# Designing a minibinder for a DUF6883 domain-containing protein

Target, a bacterial DUF6883 domain-containing protein: MKLPHADRLEVPQVKVVQYLLSSTHRAGRGKAGFFSAFGFQVSAWEALADALRQQARDNAVTLLENTPFGTRYIIEGPLVAQNGRQLQVRTVWFIDEGGQAPRLVTAYPLKRRTP

Starting binder: MSRREKIERFAAELARRAERRLGLSPQQVAVAEPDIEDMLQEIADDEDDNFDADEGQFLSALGVVVPGDQDQELISFVDDVGAGELRRMAREIR

Predicted complex (target, then binder):
Amino acid sequence: MKLPHADRLEVPQVKVVQYLLSSTHRAGRGKAGFFSAFGFQVSAWEALADALRQQARDNAVTLLENTPFGTRYIIEGPLVAQNGRQLQVRTVWFIDEGGQAPRLVTAYPLKRRTP
Amino acid sequence: MSRREKIERFAAELARRAERRLGLSPQQVAVAEPDIEDMLQEIADDEDDNFDADEGQFLSALGVVVPGDQDQELISFVDDVGAGELRRMAREIR
């Protein structure tokens, strides 16, 4: 099954700029986040937003969870960086009850399990 | 205390912090708290540290109940708790 309304994916700028690409400390660690380490930059934040939308379009829904507020969709699969490298990520999208536009909730790396 | 009781207690603590910081209603807390429990169990079951994934899972649990106009406060709260605290809770759960 594919994510419904994949032509209307909303990726809020604040989540990309202030969370996914934030260079600030996470509990004092002082390390760049996963996406920044792969060359995504705040000055061109839309490149990451577009990559997240494409990952959601290209991969099947792994898990669907209904709530009283709407439906959460979890999509696992490769995200393609600007240099063609593939990053295994989980993206989480939410469609509000009665809504028709999935919004990005979060995105993060998948853990490697096998050779 | 059993593993499940530890998970439930830590999730309740995190949900209460989120409720106070983000102004969540009882219905929003009821939706989010089981997801926080699932997050803690997944972090505790995972032997590899992955702070980006830990924080991302926390954002996943809260972000479905928080309106979009509170995204900045949500992000700040997740950062204030931090992956370090989540991992300390997970170690106690193990």

All structures and outcomes here come from computation, not from experiment.

## Q28I, V31Y and E42D

What's the verdict on making these replacements in the starting binder?

Result: Unfavourable, with far weaker predicted binding. In the starting binder, Q28 rests on target F69, V31 lies against target T67, P68 and F69, and E42 grazes target R90. The mutant cannot be placed reliably. Tyrosine may be too bulky at 31, though no replacement is tested alone.

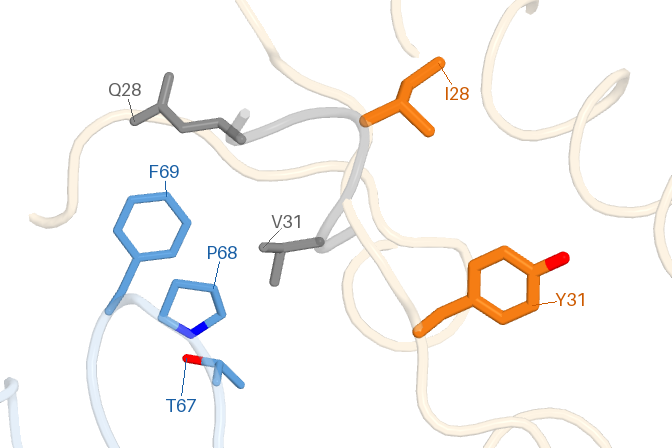
V31Y and Q28I overlaid on the earlier pose near target T67, P68 and F69, with old side chains gray, new ones orange and target residues blue. Each close-up shows one of several predicted models, with close polar atoms joined by dashes; the text counts only contacts that most of the models share.

## E42D, D48N and G82A

Would this mutant bind more weakly than the current lead, still the starting binder, or more strongly?

Result: More weakly, the prediction says. Binder D42 trades a light touch on target R90 for a backbone hydrogen bond to target K111. Binder N48 just reaches target R112, and position 82 still has no lasting contact. These changes do not explain the decline.

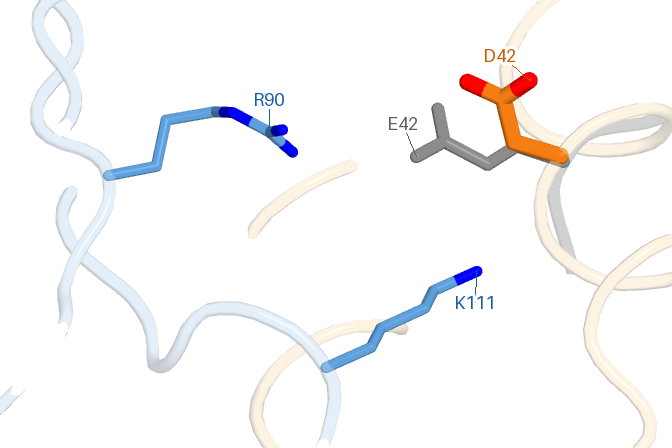
E42D with target R90 and K111.

## Q27M, D46A and G56K

Would these replacements be a step backward for this binder?

Result: Yes, predicted binding worsens greatly, and no convincing complex forms. In the current lead, Q27 touches target F69, D46 forms a salt bridge with target K111, and G56 makes a backbone hydrogen bond to target Y19. Alanine cannot keep that bridge, and lysine may not fit where glycine sits in helix 3.

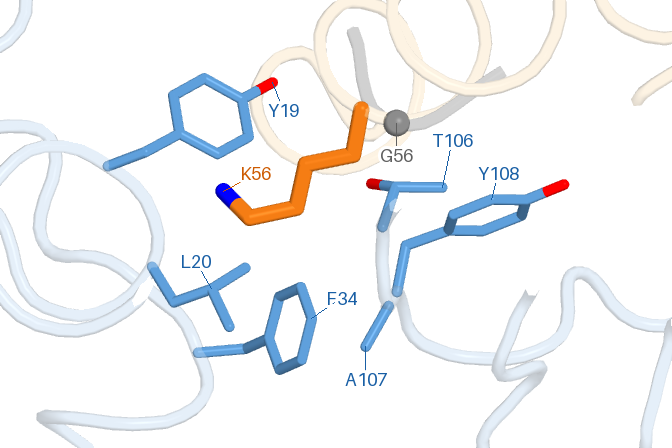
G56K with target Y19, F34, T106 and Y108.

## Q28F, L59K and D71W

Would this mutant outcompete the current lead for the target?

Result: No, it is expected to lose badly, and its placement is uncertain. The current lead sets Q28 against target F69 and L59 against target Y19 and T106, while its D71 pairs with target K15. Burying a charge at 59 and removing the salt bridge at 71 could both hurt.

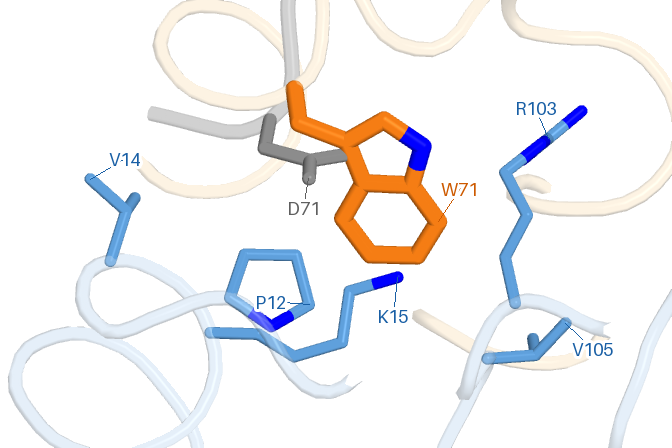
D71W with target P12, V14, K15, R103 and V105.

## E19R, E33R and Q72N

What's the verdict on this trio?

Result: Neutral. Predicted binding is about the same, so the current lead stays. Binder positions 19 and 33 make no stable target contact with either charge. In helix 4, the shorter N72 only brushes target V14 and Q18, where Q72 packs. Binder E55 also loses its backbone hydrogen bond to target Y19, suggesting these contacts are dispensable.

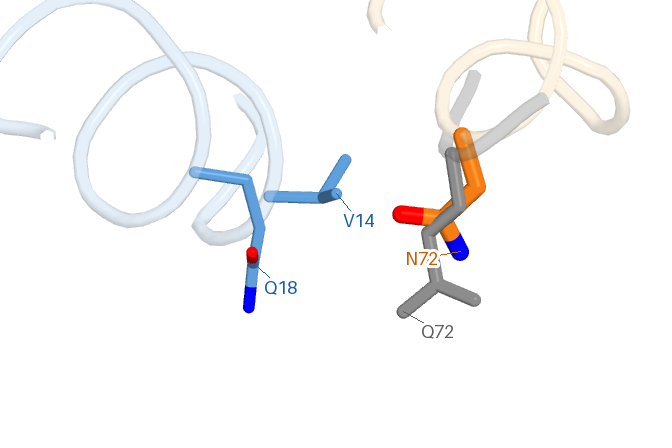
Q72N with target V14 and Q18.

## L59T and R87K

Would this mutant bind more weakly than the current lead, or more strongly?

Result: More weakly, as modelled. Binder T59 keeps contact with target Y19 and T106 and adds a hydrogen bond to Y19, while binder K87 remains a positive charge near target K111. Elsewhere, binder E55 and G56 lose their backbone bonds to target Y19. A small polar side chain may fill the space at 59 less well than leucine.

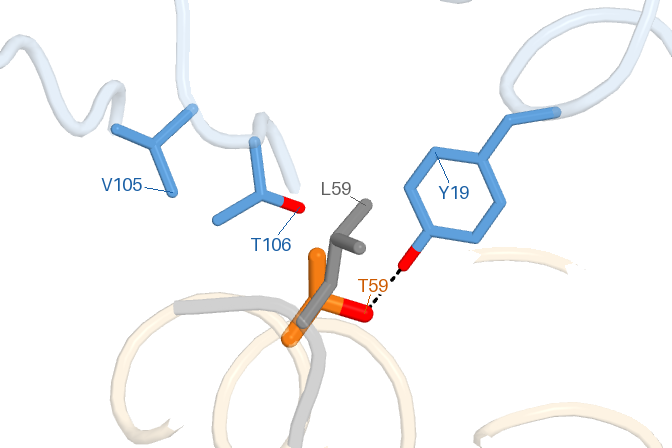
L59T with target Y19, V105 and T106.

## D46F, Q57L and S60T

Would this combination be a step backward?

Result: Yes, computed binding worsens. Binder F46 leans on target R113 but gives up the salt bridge to target K111. In helix 3, L57 stays against target Y108, and T60 gains packing on target R72 and V92 plus a backbone hydrogen bond to R72. The lost charge pair may outweigh these gains.

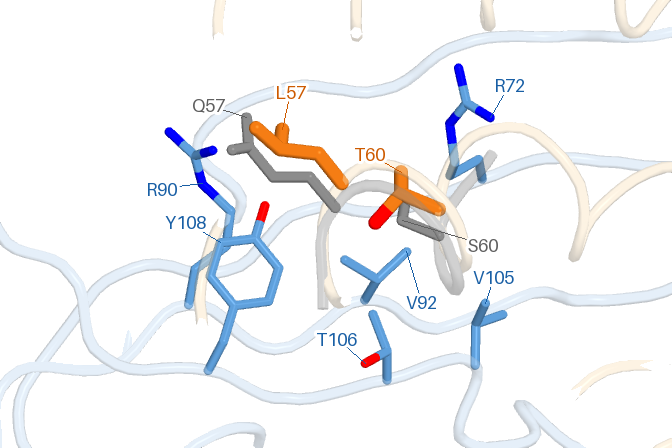
S60T and Q57L with target R72, V92 and Y108.

## F51I, E55Q and V66E

Would this mutant outcompete the current lead?

Result: No, it is predicted to fall far behind, with no dependable binding mode. In the current lead, F51 lies against target R29, E55 forms a salt bridge with target R26, and V66 skims target R103. The mutant removes an aromatic ring and relocates a negative charge, but these effects cannot be separated.

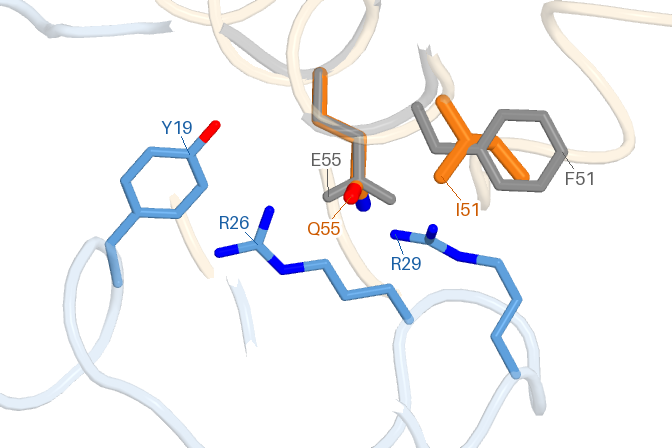
E55Q and F51I overlaid on the earlier pose near target Y19, R26 and R29.

## D46E, G63W and V66W

What's the verdict on these replacements?

Result: Unfavourable, with much weaker predicted binding and no trustworthy placement. Binder E46 retains the charge that pairs with target K111, so the tryptophans are likelier culprits. Binder G63 makes a backbone hydrogen bond to target R103, with binder V66 nearby, and large rings may block that close approach.

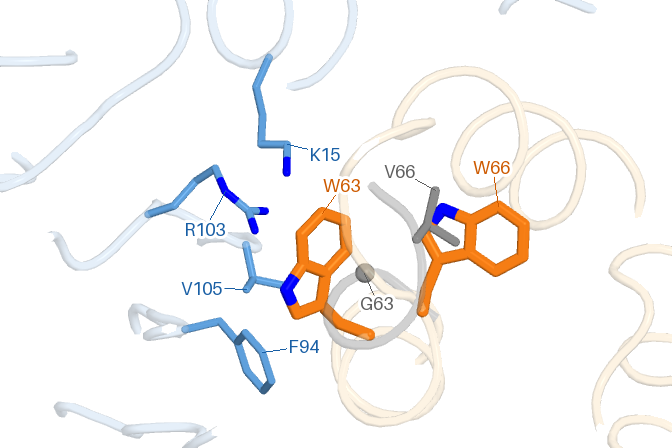
G63W and V66W with target K15, F94, R103 and V105.

## Q27V and Q28D

Would this pair make binding weaker or stronger?

Result: Far weaker, by prediction, and the complex becomes uncertain. Both glutamines in the current lead reach from helix 2 to target F69. Valine and aspartate are shorter and less suited to helices, and a charged aspartate is probably a poor partner for that ring.

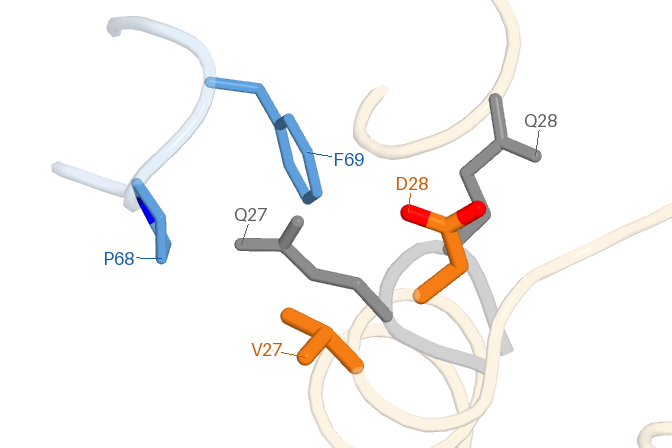
Q27V and Q28D with target P68 and F69.

## E42Q, D71W and G82W

Would these replacements set the binder back?

Result: Yes, modelled binding worsens sharply. Binder W71 lies against target K15 and Y19 but cannot form the salt bridge to K15, and binder L59 slips off target T106. Binder Q42 and W82 hardly reach the target. Both mutants carrying D71W fare badly, which suggests, without isolating it, that aspartate matters here.

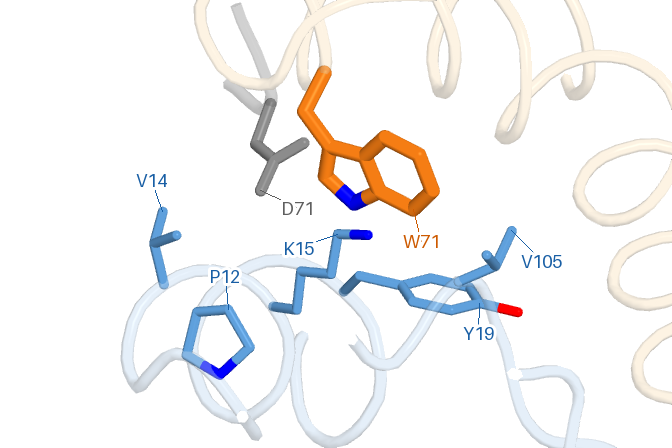
D71W with target V14, K15 and Y19.

## Q27L, M39A and L59M

Would this mutant outcompete the current lead?

Result: Yes, it is predicted to, and it becomes the current lead with all three replacements. Binder L27 reaches target P68 as well as F69, binder M59 keeps the packing on target Y19 and T106, and position 39 stays off the interface. Binder E55 gains a salt bridge to target K31, although it and binder G56 lose their backbone bonds to target Y19. Better hydrophobic fit may contribute, but no single replacement can be credited.

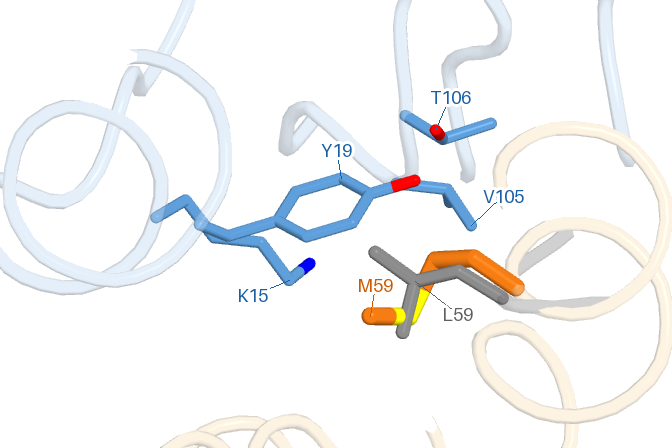
L59M with target K15, Y19, V105 and T106.

## V31E and E55G

What's the verdict on adding this pair?

Result: Unfavourable, with weaker binding expected. Binder E31 still touches target T67, P68 and F69, but brings a charge to a largely nonpolar patch. Binder G55 regains a backbone bond to target Y19 while forfeiting the salt bridge to target K31. Either replacement could be responsible.

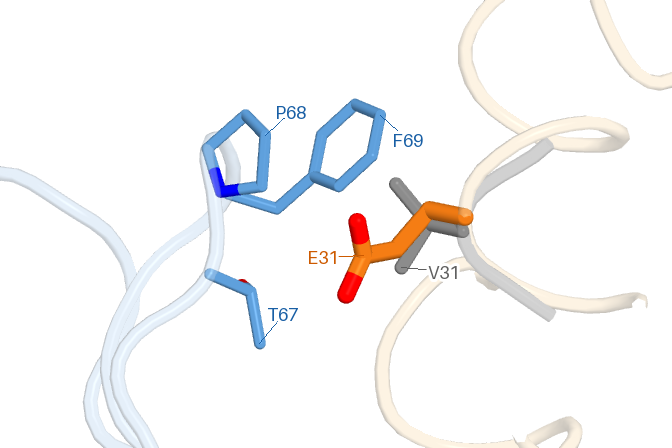
V31E with target T67, P68 and F69.

## G56W and I75K

Would this mutant bind more weakly than the current lead, or more strongly?

Result: Much more weakly, as computed, with no credible complex. Binder G56 sits just within reach of target Y19, T106 and Y108, probably leaving little room for tryptophan. Binder I75 nestles against target V14 and Y19, hydrophobic partners unlikely to suit lysine.

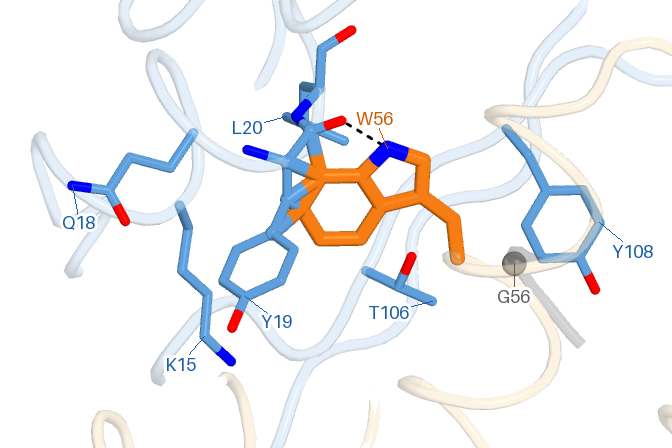
G56W with target Y19, T106 and Y108.

## D52Y and I75M

Would this pair be a step backward?

Result: Yes, predicted binding worsens. Binder D52 contacts target G33, F34 and P109 and hydrogen-bonds to the F34 backbone, whereas Y52 keeps only the F34 packing. Binder M75 retains target V14 and Y19 and adds K15, so position 52 seems the likelier cause. Binder G63 also loses its bond to target R103.

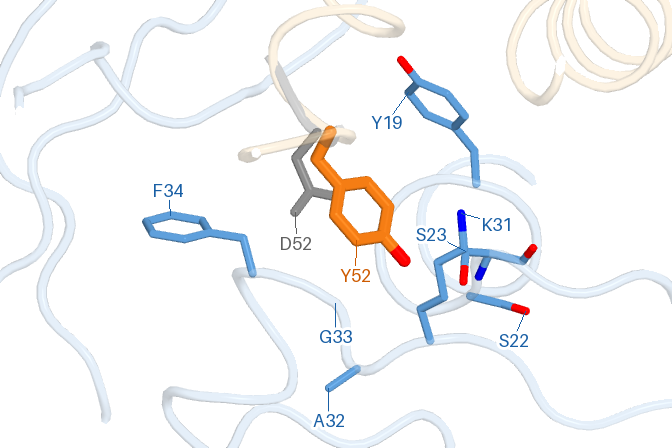
D52Y with target K31, A32, G33 and F34.

## V64P and S76D

Would this mutant outcompete the current lead?

Result: Yes, it is expected to, and both replacements are kept. Binder P64, late in helix 3, preserves the packing on target R72 and F94 and adds a backbone hydrogen bond to target R103. Binder M59 now also reaches target V105. Proline may hold the backbone in a useful shape, though binder D76 could contribute despite having no lasting target contact.

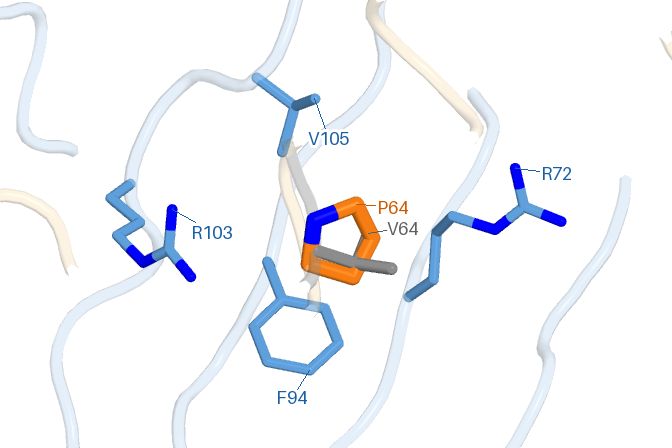
V64P with target R72, F94, R103 and V105.

## What this target wants from a binder

The best design carries Q27L, M39A, L59M, V64P and S76D. It is predicted to bind far better than the start, with a confidently modelled interface.

Final sequence: MSRREKIERFAAELARRAERRLGLSPLQVAVAEPDIEDALQEIADDEDDNFDADEGQFMSALGPVVPGDQDQELIDFVDDVGAGELRRMAREIR

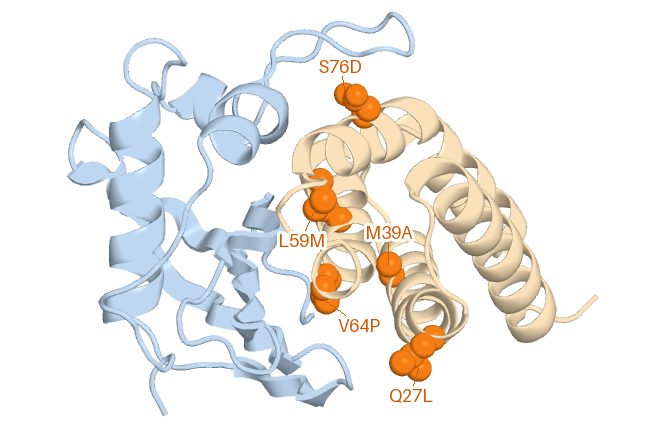
The final complex, with the target pale blue, the binder pale orange and the replaced side chains as orange spheres.

Because the replacements come in groups, preferences at single positions are inferences. The predictions favour nonpolar side chains at binder 27 and 31 around target F69, methionine at 59 against target Y19, V105 and T106, proline at 64 against target R72 and F94, and isoleucine at 75 against target V14 and Y19. They also favour keeping binder Q28 and the glycines at 56 and 63.

Around this core, the favoured design uses acidic side chains: binder D35, D46 and D71 pair with target R72, K111 and K15 respectively, binder E42 pairs with target R90 and R113, and binder D52 and E55 hydrogen-bond to the target's F34 backbone and H25.

The predictions argue against bulk at binder 56 or 63, charges at 28, 31, 59 or 75, and aromatic rings in place of the aspartates at 46, 52 and 71.